The target is a zinc D-Ala-D-Ala carboxypeptidase from Bacteroidales, a type of enzyme that trims bacterial cell wall peptides.

Target sequence: MTPNFPLAELLRSPTAQFHSVSNLPGMDELNALMDLAVYLLQPLRNAAGCPVTVTSGYRSPQLNKIVNGAKNSQHMKGQAADCTAPCGADRLLDILQSLNIPFDQAILYRKRNFLHLSYNPSNNRRQIIIKK

The site is a largely helical surface bordered by loops, with exposed hydrophobic side chains lying next to polar and acidic ones. The binder is a nanobody of 117 residues.

Starting sequence: EVQLVESGGGLVQTGGSLRLSCTASGSLFSFLFIGWYRQVPGTQYELVAGIASGNSAIYEDSVKGRFTISRDNAKNTLYLQMNSLKPEDTGMYYCAGRLYGRRPWSWGQGTQVTVSS

A model of the two together, with the target as the first chain:
Amino acid sequence: MTPNFPLAELLRSPTAQFHSVSNLPGMDELNALMDLAVYLLQPLRNAAGCPVTVTSGYRSPQLNKIVNGAKNSQHMKGQAADCTAPCGADRLLDILQSLNIPFDQAILYRKRNFLHLSYNPSNNRRQIIIKK
Amino acid sequence: EVQLVESGGGLVQTGGSLRLSCTASGSLFSFLFIGWYRQVPGTQYELVAGIASGNSAIYEDSVKGRFTISRDNAKNTLYLQMNSLKPEDTGMYYCAGRLYGRRPWSWGQGTQVTVSS
């Protein structure tokens, strides 16, 4: 996909593998994953200067049910990724804001130390939500 | 603008093999993703197999172990080796990909694959 975000990482799901469920995106979701990688994830990674790992990217509808995801999850649309980094999720959020990198939603999970990011080219709201 | 031209479709019996080719008018490295899609008329396109940068390939579940996607970058050609063909594999097969810096997909005109009993 991009130098630091291969398609395999965006589709990787040990949960889907364990439950023998498909996690294959359709064309629209694949399109959204390409936008997410090119316009949000790769620019954020370049600016962070440390590895950014996608722990949950695309989720098929079956996979989303298994992980108790939201009914209208942007992960099912290929628009979202949950990210971790050695520099910390707080730092990723700071970089995202200071460099005006486009995003729809950024949800910081402080206890679990990850950042949920979404990209929607028709409606990038720049919404920030901080959770304990 | 990159054009894609498919070839290698045809009629084959169940259990047979075909090799599809897709020749690009430019470099295959210009694609974020390129792959093979199939359609029975009046239905949605179904991803069969695709390849992204870094040799990351994905396959639809029903073709895993039977189909192999590969590329020859010197010839700007994408291949789909289809083994152990089944009647369910019948359809129009399209080469399609998305270029860096563009949102519209590039599509070939398709090649028909028909698998008889």

Residues are numbered sequentially along each chain, without an antibody numbering scheme. All structures and binding outcomes here are computed rather than measured. Each design makes one or more swaps in the baseline, the best sequence so far, and is compared with it.

## Design 1: W105N

The binder's W105, in CDR3, rests against target M27, L30 and M34 and hydrogen-bonds to target N31. With asparagine there, the model finds binding far less likely. No reliable pose emerges, possibly because a small amide cannot cover the hydrophobic surface that the indole does.

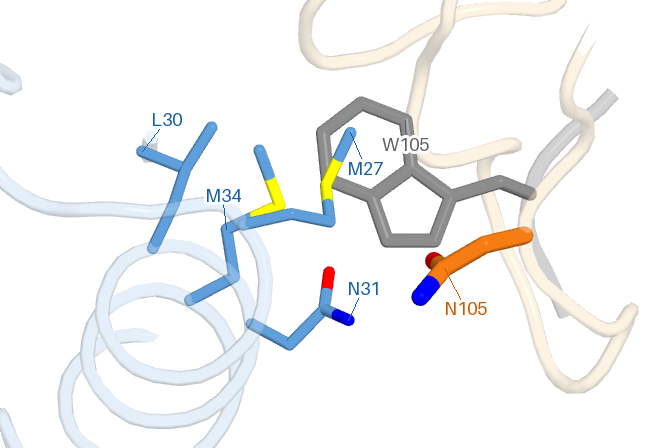
W105N near target M27, L30, N31 and M34, with the old side chain gray, the new one orange and the target's residues blue. In every panel, a dashed line is a polar contact in that particular model; the text follows the consensus of the predictions, so the two can differ.

## Design 2: R98K

In CDR3, R98 forms a salt bridge with target D35, hydrogen-bonds to the side chain and backbone of target N31, and touches target M34. The lysine version is far less likely to bind, by the model, and cannot be placed with confidence. Lysine keeps the charge, so arginine's broad, hydrogen-bonding guanidinium group probably matters too.

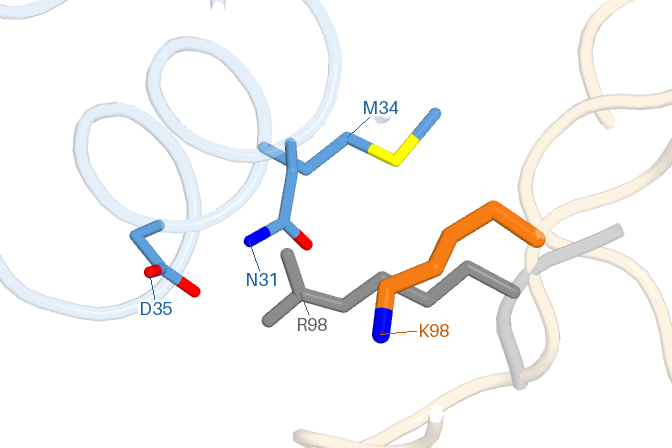
R98K beside target N31, M34 and D35.

## Design 3: S53N/G54D

Both swaps are in CDR2, where S53 hydrogen-bonds to the backbone of target M1 and G54 has no consistent contact. The model rates the pair far more likely to bind, and it becomes the baseline.

N53 keeps the backbone bond and also leans on target M1. D54 hydrogen-bonds to the backbone of target M1 and L7 and touches target P6, while the binder's S56 now reaches target L7. A carboxylate suits exposed backbone NH groups and may anchor the loop, though neither swap is tested alone.

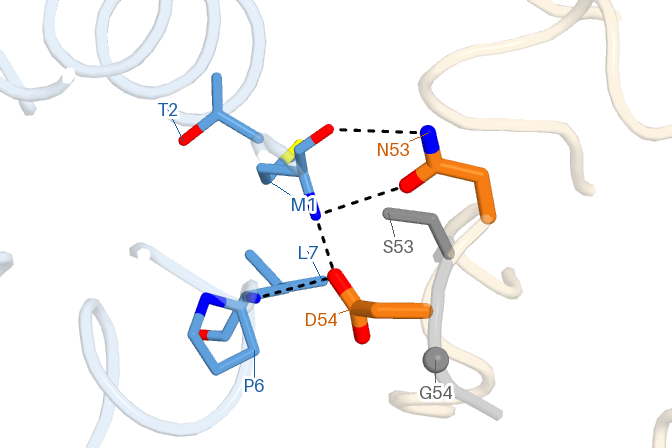
S53N/G54D with target M1, T2, P6 and L7.

## Design 4: S56A

In the new baseline, S56 of CDR2 sits against target L7 and A8 and hydrogen-bonds to the latter's backbone. Alanine makes predicted binding less likely. It only grazes those residues, which suggests that the serine hydroxyl helps hold the loop close.

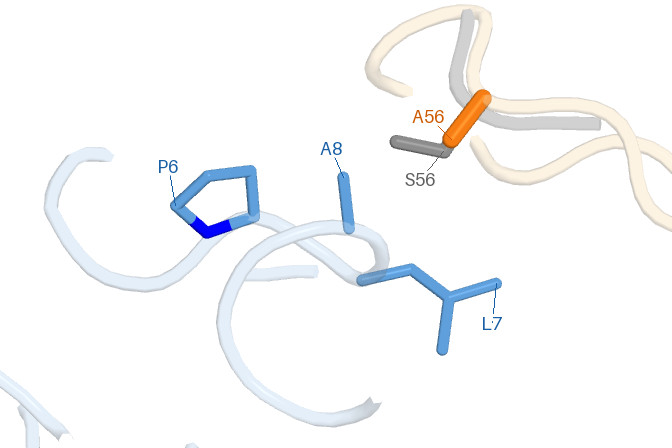
S56A near target P6, L7 and A8.

## Design 5: L32A/S56E

L32, in CDR1, touches target M34 and V38, while S56 in CDR2 meets target L7 and A8. This combination is far less likely to bind, by the model.

A32 merely brushes target M34, and E56 touches target A8 without the backbone bond. The binder's F33 loses target M34, and its N53 loses target M1. Reduced hydrophobic cover, a long charged side chain in a tight spot, or both could be responsible.

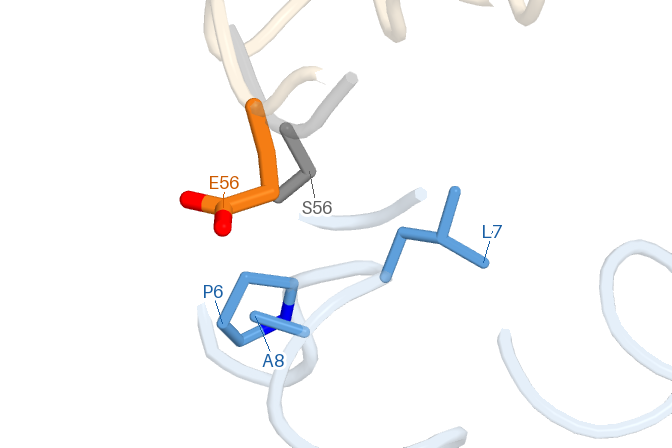
The S56E swap with target P6, L7 and A8.

## Design 6: W105N

This swap is now made alongside N53 and D54, in a baseline where W105 contacts target M27 and M34 and hydrogen-bonds to target N31. The model judges the result less likely to bind.

N105 only skims target M27 and N31. The binder's I58 picks up target L30, but S56 loses its bond to target A8. As before, the missing ring surface is the likely cost.

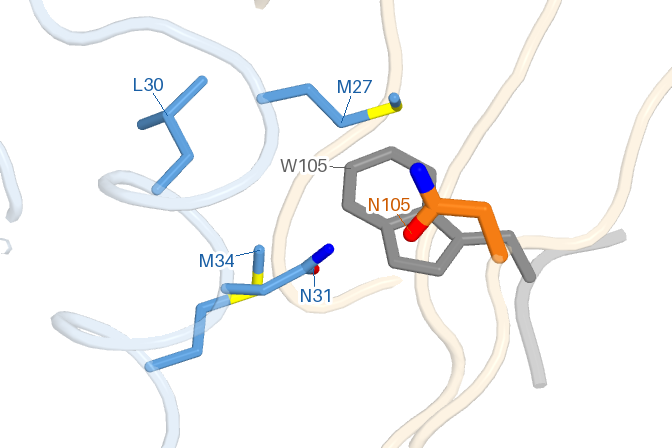
W105N among target M27, L30, N31 and M34.

## Design 7: L32M/I58L

The binder's L32 lies against target M34 and V38, and I58, in CDR2, against target L7 and L24. Together, the swaps leave binding far less likely in the model.

M32 has no lasting contact, while L58 keeps isoleucine's partners. The binder's Y100 gains target M1 and M34, but N53 and S56 lose part of their hold. Different branching at 58 may shift CDR2, although this design cannot separate the swaps.

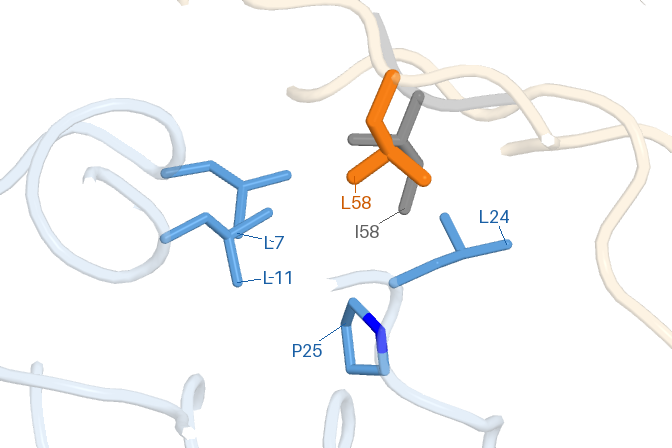
The I58L swap with target L7, L11, L24 and P25.

## Design 8: Y100I

In the baseline, Y100 of CDR3 makes no regular contact with the target. With isoleucine the nanobody is more likely to bind, by the model, so Y100I is carried forward with S53N/G54D. I100 makes no regular contact either, and the interface does not explain the gain.

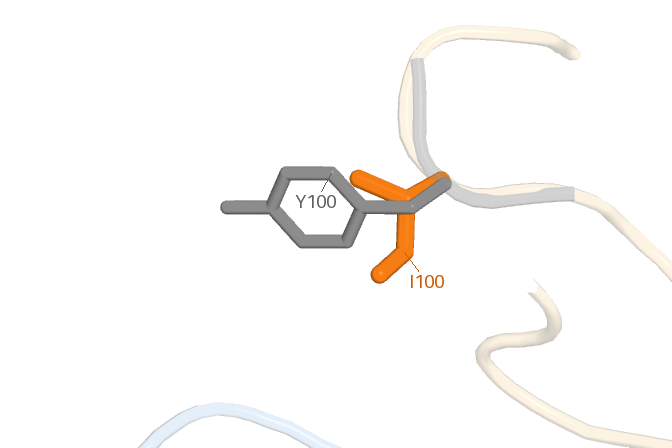
Y100I, with no target residue near enough to draw.

## Design 9: D54W/R98Y

The binder's D54 bonds to the backbone of target M1 and L7 and touches target P6, while its R98 engages target N31, M34 and D35. Aromatic residues at both positions make predicted binding far less likely.

The model finds no dependable pose. Both charged groups give way to bulky rings, which probably disrupts polar contacts in separate parts of the site, though each swap's share is unknown.

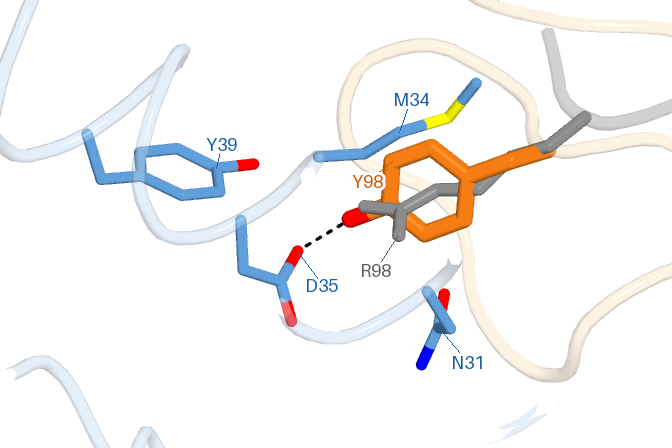
The R98Y swap near target N31, M34, D35 and Y39.

## Design 10: L32Y/N53L

L32 in CDR1 contacts target M34 and V38, and N53 in CDR2 touches target M1 and bonds to its backbone. By the model, this pair is far less likely to bind.

Y32 keeps leucine's partners, but L53 loses hold of the target, and the binder's S56 lets go of target L7 and A8. New contacts from binder L47 to target L24 and binder I58 to target L11 do not compensate. Leucine's side chain cannot hydrogen-bond, so a loosened CDR2 is plausible, but Y32 may contribute.

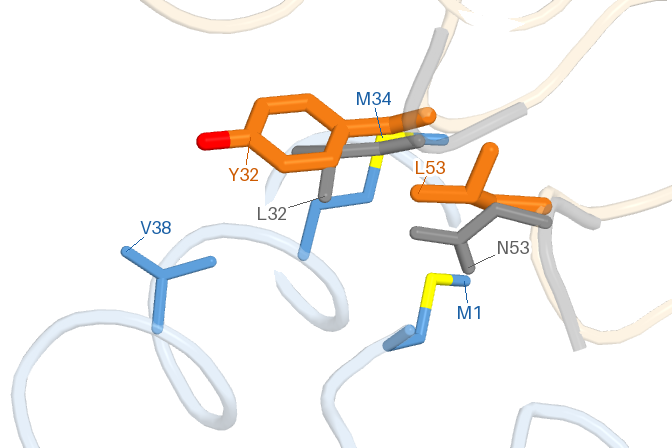
L32Y/N53L with target M1, M34 and V38.

## Design 11: A52Y

A52, in CDR2, sets its methyl group against target L7. Binding becomes far less likely with tyrosine, according to the model. No convincing pose remains, and the simplest inference is that the ring has no room.

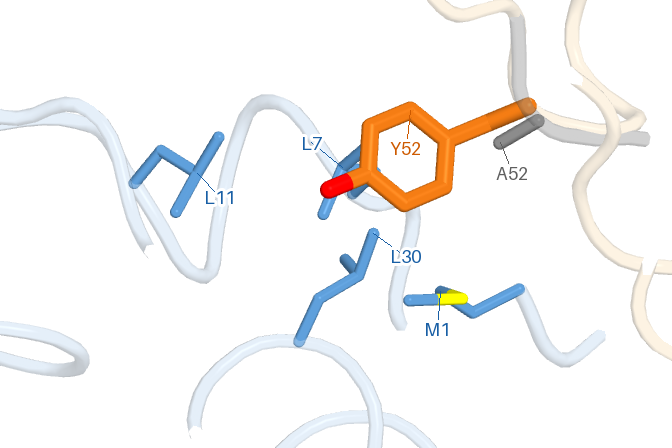
A52Y laid onto the earlier design's pose, with target M1, L7, L11 and L30.

## Design 12: F33W

F33, in CDR1, meets a hydrophobic cluster of target L7, L30 and M34. The tryptophan design is predicted to be far less likely to bind.

W33 touches the same residues, but the binder's S56 loses target A8, its I58 trades target L24 for L11, and its R103 gains target Y39. The larger ring may push CDR2 out of position.

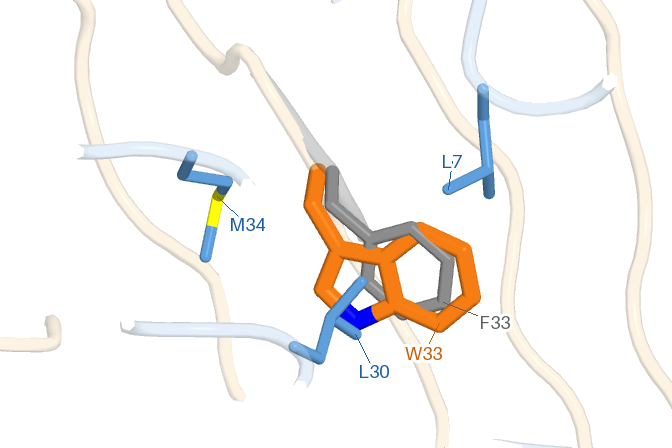
F33W against target L7, L30 and M34.

## Design 13: L32I/R103M

The binder's L32 touches target M34 and V38, while R103, in CDR3, forms a salt bridge with target D35 and rests on target P121. The model considers this design far less likely to bind.

I32 contacts target M1 and M34, and M103 finds no stable partner. Losing a positive charge beside an aspartate is a plausible cause, though I32 could add to it.

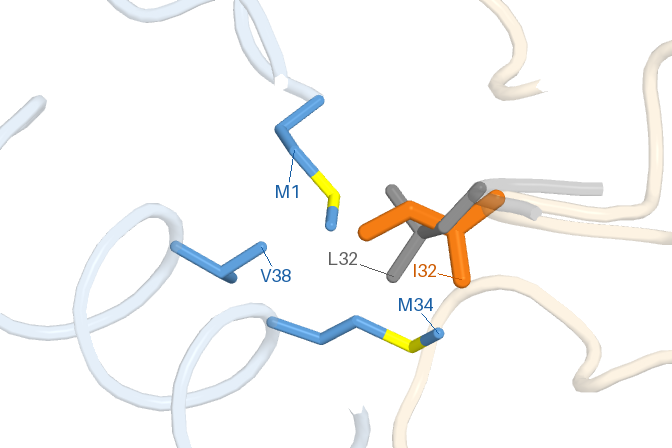
The L32I swap with target M1, M34 and V38.

## Design 14: Y59H

Y59, in CDR2, only brushes target L24. Histidine leaves the modelled likelihood of binding about the same, and the baseline keeps tyrosine. H59 is equally peripheral, which may explain the tolerance, even though the neighbouring I58 loses target L7 and L24.

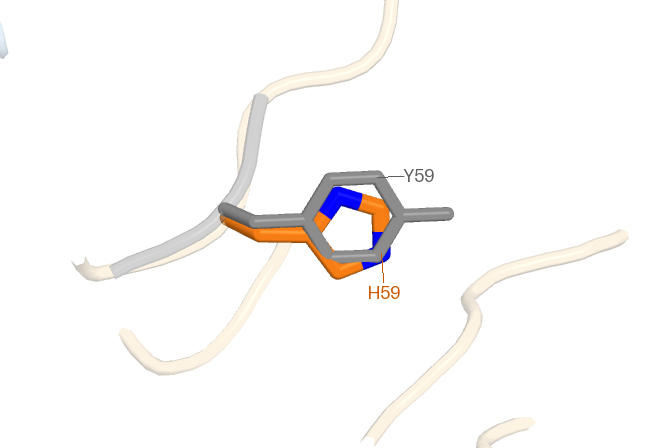
Y59H, with no target residue close enough to show.

## Design 15: S56V

The binder's S56 touches target L7 and A8 and bonds to the latter's backbone. With valine, the model sees binding as far less likely.

V56 keeps both neighbours but lacks the hydrogen bond, and the binder's W105 loses its bond to target N31. Alanine, glutamate and valine all give up the backbone bond, pointing to a need for serine's small hydroxyl group.

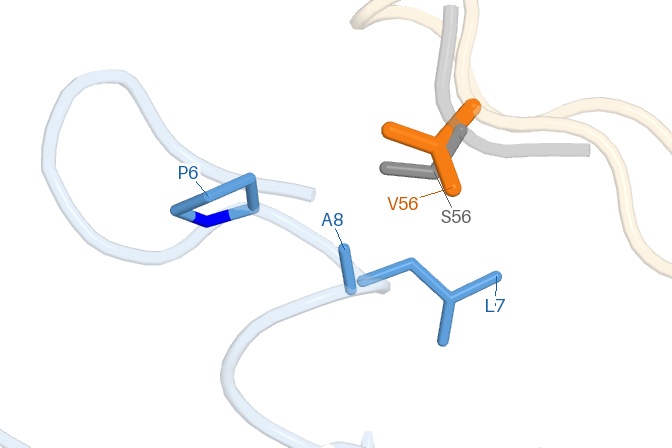
S56V beside target P6, L7 and A8.

## Design 16: R103Y

R103 of CDR3 pairs with target D35 and contacts target P121. Swapping it for tyrosine gives a design far less likely to bind, by the model. Y103 makes no persistent contact. Like methionine it is uncharged, supporting the idea that this salt bridge matters.

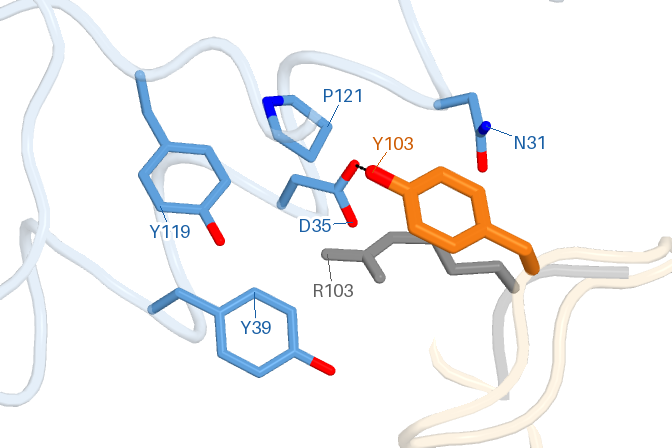
R103Y near target N31, D35, Y39, Y119 and P121.

## Design 17: L32M

L32 of CDR1, which touches target M34 and V38, is now swapped alone. The model finds the methionine version more likely to bind, and this design becomes the baseline.

M32 itself has no steady partner, but the binder's I100 now meets target M1 and M34, and framework L47 meets target L24. Meanwhile, binder D61 loses its bond to target S22, and binder R98 loses its salt bridge with target D35 and its bond to the backbone of target N31. Flexible methionine may let I100 settle against the target, though these mixed changes give no clear explanation. The result casts suspicion on I58L in design 7, with the caveat that position 100 was then tyrosine.

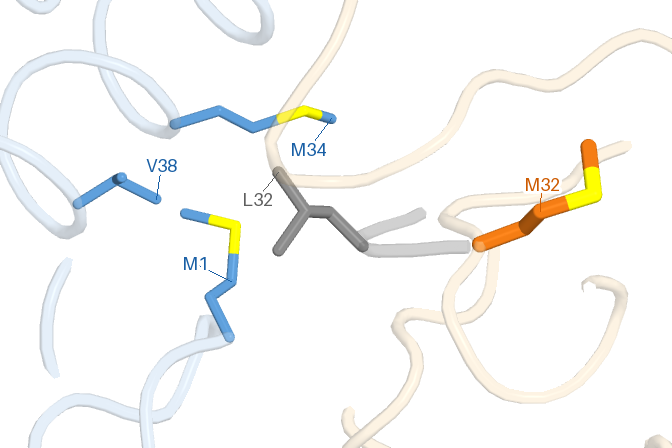
L32M near target M1, M34 and V38.

## The final design

The best design overall carries L32M/S53N/G54D/Y100I. By the model it is far more likely to bind than the starting nanobody, and its interface is predicted with confidence.

Final sequence: EVQLVESGGGLVQTGGSLRLSCTASGSLFSFMFIGWYRQVPGTQYELVAGIANDNSAIYEDSVKGRFTISRDNAKNTLYLQMNSLKPEDTGMYYCAGRLIGRRPWSWGQGTQVTVSS

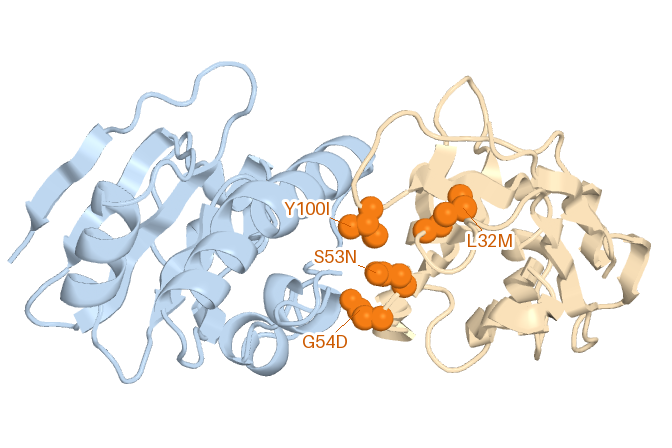
The final complex, with the target pale blue, the binder pale orange and the side chains that differ from the start as orange spheres.

## What this target wants

The predictions favor small polar side chains in CDR2, where N53, D54 and S56 hydrogen-bond to the backbone of target M1, L7 and A8. Against the hydrophobic surface, they favor closely matched sizes: the binder's small A52 at target L7, its F33 among target L7, L30 and M34, and its large W105 across target M27 and N31. In CDR3 they prefer arginine at 98, for target N31, and at 103, for target D35. Methionine at binder position 32 and isoleucine at 100 are also favored, for less certain reasons.

The swaps to avoid, by the model, are those that add bulk at binder positions 33 or 52, shrink W105, remove the hydroxyl of S56, or replace R98 or R103. Even a seemingly conservative swap, such as R98K or F33W, can make predicted binding far less likely.